Designing an antibody against a Citrobacter type 1 fimbrial protein

The target is the type 1 fimbrial protein of Citrobacter: MKKIISMGILCASIASGAMAAEISNTGITGIAPVDSGCTVKTDTMGVVAVQFSKSGMTLDLIQFLNADKSIMAMPTDFENAGFSTLQQSQANNFIKLGNFYKVHYQLCGQAGYPTLLDIHSVK

The starting antibody Fv, with VH and VL each numbered sequentially, is: VH: QVQLVESGGGLVQPGGSLRLSCAASGFTLSKYAMSWVRQAPGKGLEWVSAIGRLSLRIYYADSVKGRFTISRDNSKNTLYLQMNSLRAEDTAVYYCARDSPYLGSPRRLEVWGQGTLVTVSS VL: QSALTQPASVSGSPGQSITISCTGTSSDVENNNFVSWYQQHPGKAPKLMIYGVSNRASGVSNRFSGSKSGNTASLTISGLQAGDEADYYCSSSSFIKYIYVFGTGTKVEIK

Nothing here was measured: every structure and every change in binding is a model's prediction.

What happens if VL F95, in CDR-L3, is mutated to give F95H? The mutation is predicted to diminish binding sharply. Phenylalanine rests against the target's P75 and Y113, whereas the histidine mutant cannot be placed reliably on the target. This patch probably needs a nonpolar ring.

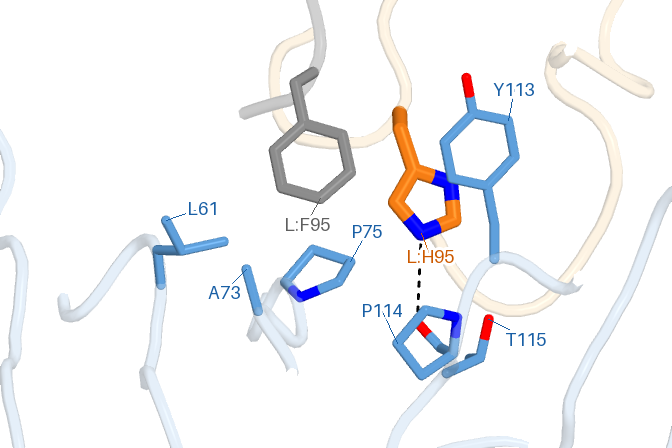
VL F95H near the target's P75 and Y113, with the old side chain gray, the new orange and target residues blue. The close-ups each come from a single predicted structure, whose polar contacts are dashed; the description keeps to bonds found in a majority of the models.

What does VH L103G do in CDR-H3? It is predicted to boost binding. Leucine lay against the target's D77, while glycine only grazes A32, P33, Q106 and T115. Despite some losses elsewhere, neighboring VH Y102 gains the target's I31, D77 and N80, so removing a greasy side chain beside an acid may let the loop settle better. This mutant becomes the parent sequence.

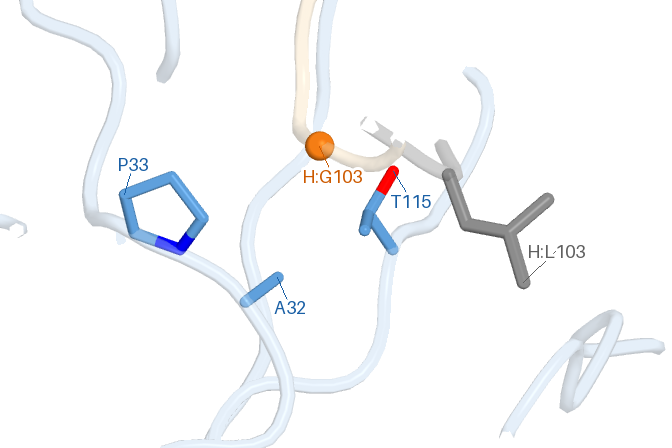
VH L103G near the target's A32, P33 and T115, with the old binder laid onto the new pose.

How about VL F34I in CDR-L1? The model predicts a boost in binding. Both side chains touch the target's Y113, but VL F95 now gains contact with it, and VH Y102 with the target's T115, while VH P106 loses Y113. The smaller hydrophobe perhaps gives its neighbors room. F34I is carried forward.

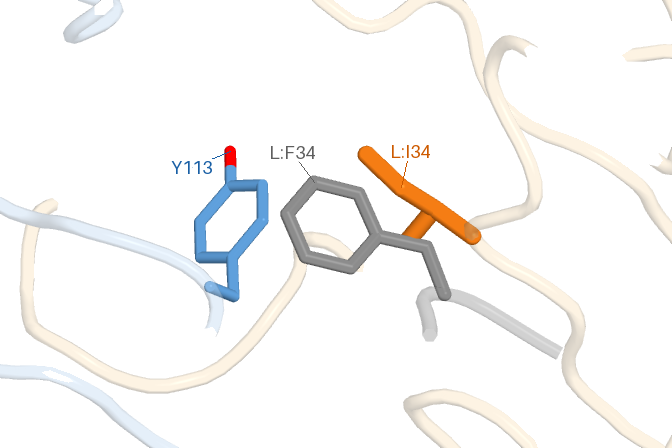
VL F34I beside the target's Y113.

Does VH L54Q, in CDR-H2, make a difference? Predicted binding is essentially unchanged. Glutamine keeps leucine's contacts with the target's E79, including a backbone hydrogen bond, and trades contact with S84 for hydrogen bonds to Q88 and the F83 backbone. Those bonds may only repay the cost of stripping water from polar groups. The parent sequence stays.

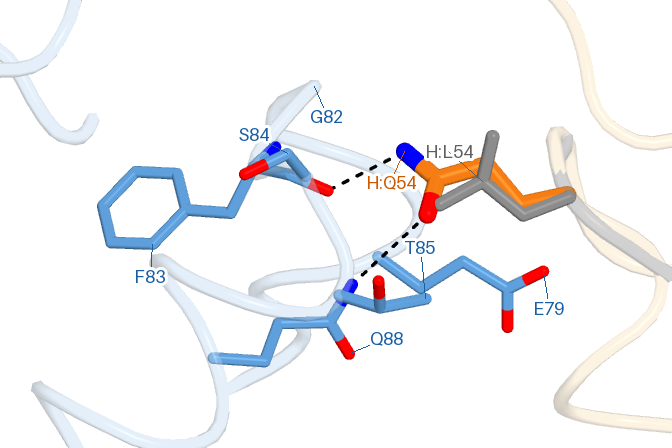
VH L54Q among the target's E79, F83, S84 and Q88.

What about VH R57F, in the same loop? A steep drop in binding is predicted. Arginine forms salt bridges with the target's D60 and D77, and its backbone hydrogen-bonds to E79. With phenylalanine, the model finds no dependable arrangement, presumably because an uncharged ring cannot pair with these acids.

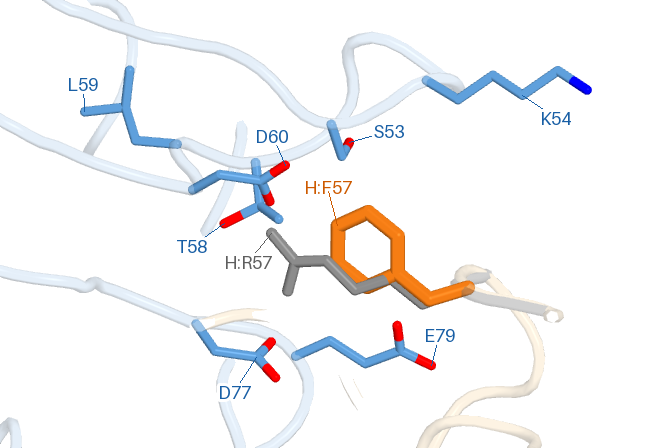
VH R57F near the target's D60, D77 and E79, with the mutant laid onto the parent's pose.

Where does VL Y98I, in CDR-L3, lead? It is predicted to diminish binding greatly. Tyrosine leans on the target's D77 and hydrogen-bonds to it; isoleucine makes no lasting contact, and the VH G103 backbone loses its bond to the target's T115. Tyrosine's reach and hydroxyl both plausibly matter.

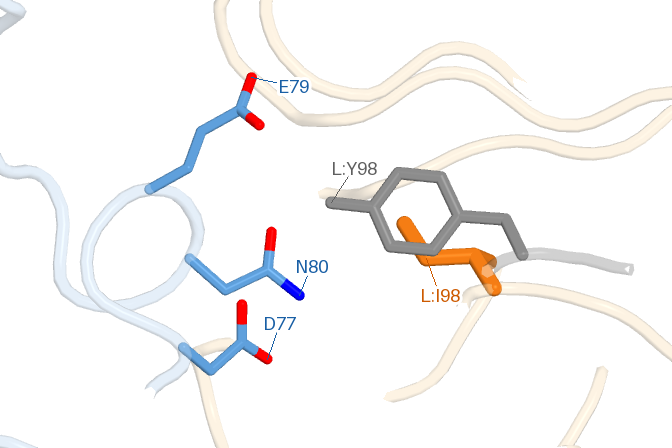
VL Y98I near the target's D77, E79 and N80.

What follows from VH Y32F/L56R, spanning CDR-H1 and CDR-H2? Together they are predicted to diminish binding markedly. Position 32 loses a faint touch on the target's N80, while arginine at 56 keeps leucine's contacts with the target's E79 without adding a salt bridge. These small differences do not explain the loss, and neither mutation can be singled out.

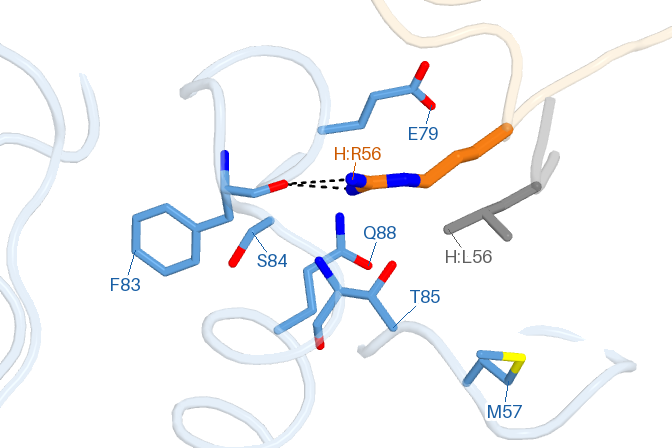
VH L56R near the target's E79, T85 and Q88.

And VL N33H/N55K, in CDR-L1 and CDR-L2? This pair is predicted to boost binding. Neither asparagine holds a consistent contact in the parent sequence; histidine now reaches the target's A111, while lysine remains unengaged. Elsewhere, VH R57 adds a salt bridge to the target's E79, VH L56 meets T58, and the VH S100 backbone bonds to N80. The histidine is the more visible change, but the credit cannot be divided. Both mutations join the parent sequence.

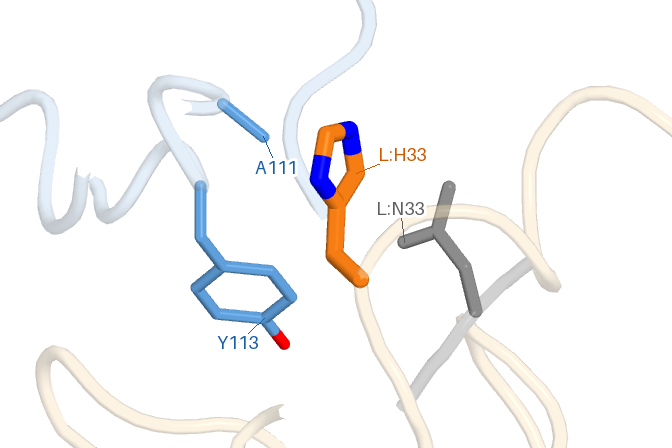
VL N33H near the target's A111 and Y113, with the old binder laid onto the new pose.

How does VH L56K/R57N fare? Predicted binding falls heavily, and the mutant has no trustworthy placement. In the parent sequence, leucine touches the target's T58 and E79, and arginine bridges D60, D77 and E79. A lysine one position over apparently cannot stand in for that arginine, although losing leucine may also contribute.

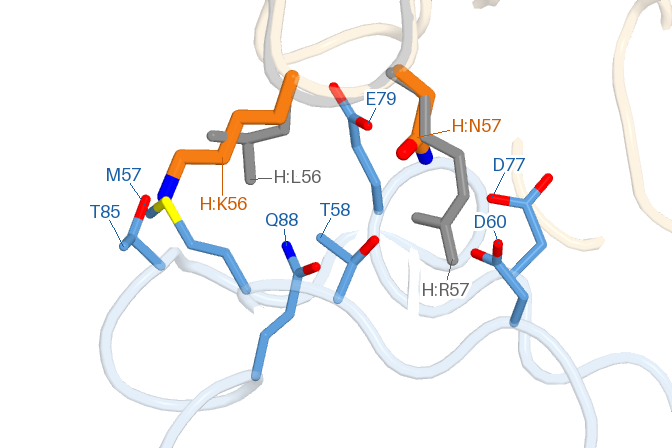
VH L56K/R57N near the target's T58, D60, D77 and E79, with the mutant laid onto the parent's pose.

What is the effect of VH Y102H in CDR-H3? The model expects it to diminish binding severely. Tyrosine nestles among the target's I31, A32, D77, N80, A81 and T115 and hydrogen-bonds to the P75 backbone. Histidine manages only contact with P33 and a backbone bond to N80, and VH S100, G103 and P106 lose contacts too. Tyrosine seems to anchor the loop.

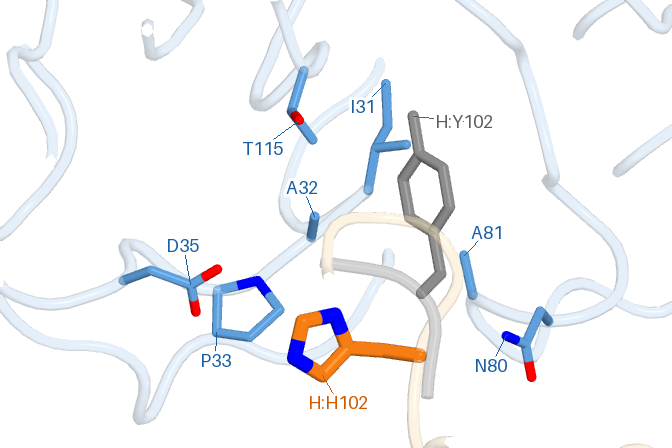
VH Y102H among the target's I31, A32, P33, N80 and T115.

What if the same loop carries VH P106W? A large loss of binding is predicted. Proline sits against the target's Y113, whereas tryptophan touches and hydrogen-bonds to D35. The antibody shifts, and VH R57 loses its salt bridge to the target's E79. Added bulk, or the loss of proline's rigidity, may displace the loop.

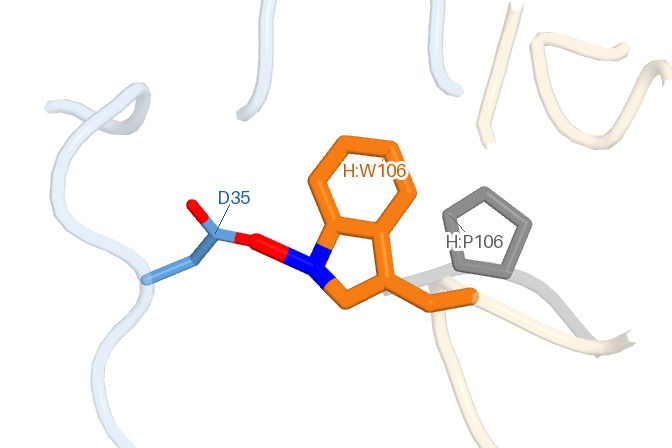
VH P106W beside the target's D35, with the old binder laid onto the new pose.

What comes of VH Y102F/P106V? These mutations are predicted to diminish binding, though less drastically. Phenylalanine leaves tyrosine's site for the target's P33 and D35, valine exchanges the target's Y113 for C108, and the antibody again shifts. This fits a role for the tyrosine hydroxyl and proline's constrained backbone, without separating the two.

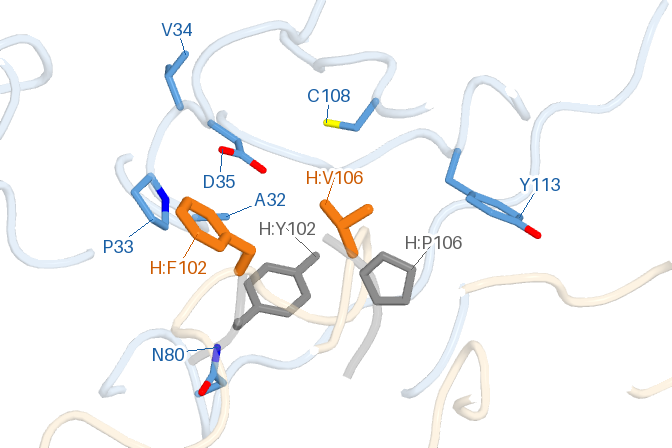
VH Y102F/P106V near the target's P33, D35, C108 and Y113.

How does VH G52L, in CDR-H2, turn out? It is predicted to diminish binding strongly. Glycine just brushes the target's E79, yet with leucine no convincing complex emerges. The backbone of VH residues 53 to 57 bonds to that glutamate, and a side chain at 52 probably crowds or distorts this cradle.

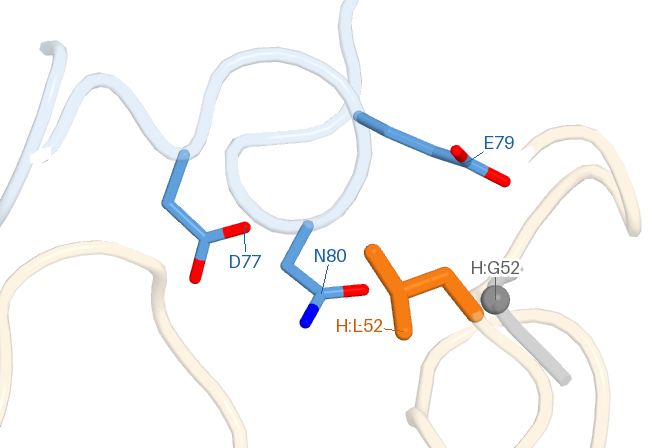
VH G52L near the target's D77, E79 and N80, with E79 close by.

What does VH L56Y bring? Binding is predicted to drop substantially. Tyrosine keeps leucine's contacts with the target's E79, loses T58, touches Q88 and hydrogen-bonds to T85. Meanwhile VH R53 loses a contact with E79 and VH R57 its salt bridge to it. The longer side chain may disturb the cradle more than its new contacts repay.

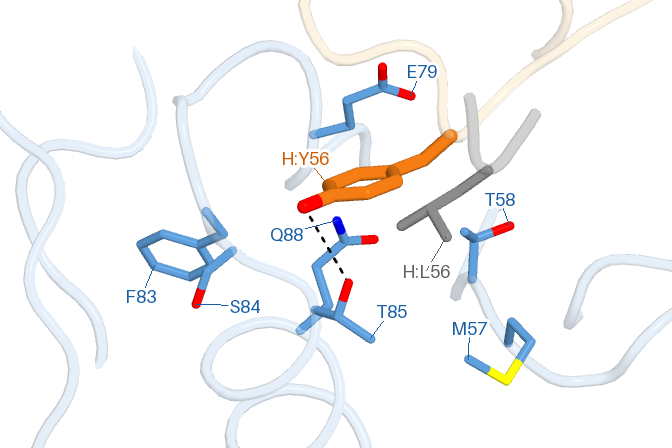
VH L56Y among the target's T58, E79, T85 and Q88.

What about combining VH G103L with VL H33D? The combination is predicted to diminish binding considerably. Leucine returns to the target's D77, the backbone bond from position 103 to T115 disappears, and VH Y102 loses its bond to the P75 backbone. Aspartate replaces histidine's contact on the target's A111 with hydrogen bonds to the Q110 and A111 backbone. The result agrees with the earlier preference for glycine, but aspartate's share is unknown.

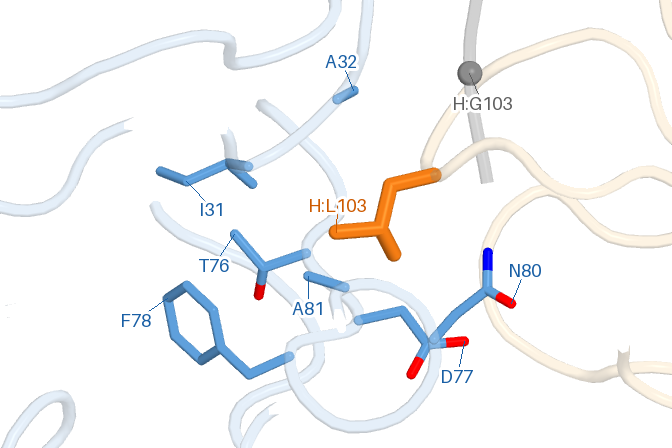
VH G103L near the target's T76, D77 and N80.

The best design overall carries VH L103G and VL N33H/F34I/N55K, and is predicted to bind far better than the start, with a confidently modelled interface: VH: QVQLVESGGGLVQPGGSLRLSCAASGFTLSKYAMSWVRQAPGKGLEWVSAIGRLSLRIYYADSVKGRFTISRDNSKNTLYLQMNSLRAEDTAVYYCARDSPYGGSPRRLEVWGQGTLVTVSS VL: QSALTQPASVSGSPGQSITISCTGTSSDVENNHIVSWYQQHPGKAPKLMIYGVSKRASGVSNRFSGSKSGNTASLTISGLQAGDEADYYCSSSSFIKYIYVFGTGTKVEIK

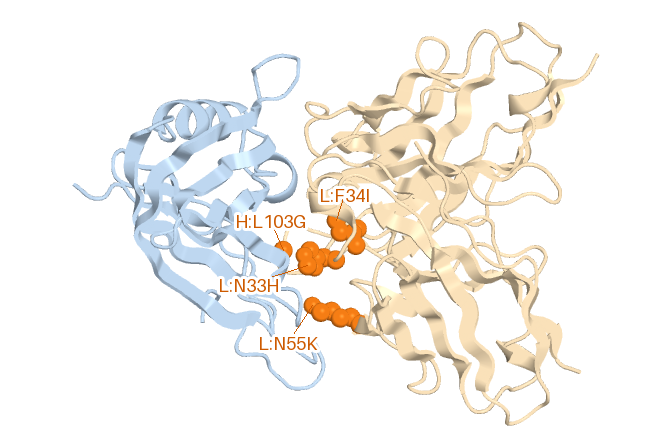
The final complex, with the target pale blue, the binder pale orange and side chains that differ from the start as orange spheres.

So what does this target want? The predictions favor arginine at VH 57 to meet the target's acidic D60, D77 and E79, with glycine at VH 52 and leucine at VH 56 supporting the backbone cradle around E79. VH 54 accepts leucine or glutamine. In CDR-H3 they favor tyrosine at 102, glycine at 103 and proline at 106. In VL, they favor phenylalanine at 95 against the target's P75 and Y113, tyrosine at 98 to bond with D77, isoleucine over phenylalanine at 34, and H33 with K55 as a pair. They argue against removing the charge or hydrogen bonds facing the acids, swapping the key aromatic rings for histidine, and adding bulk at VH 52, 56, 103 or 106, even when it brings new contacts.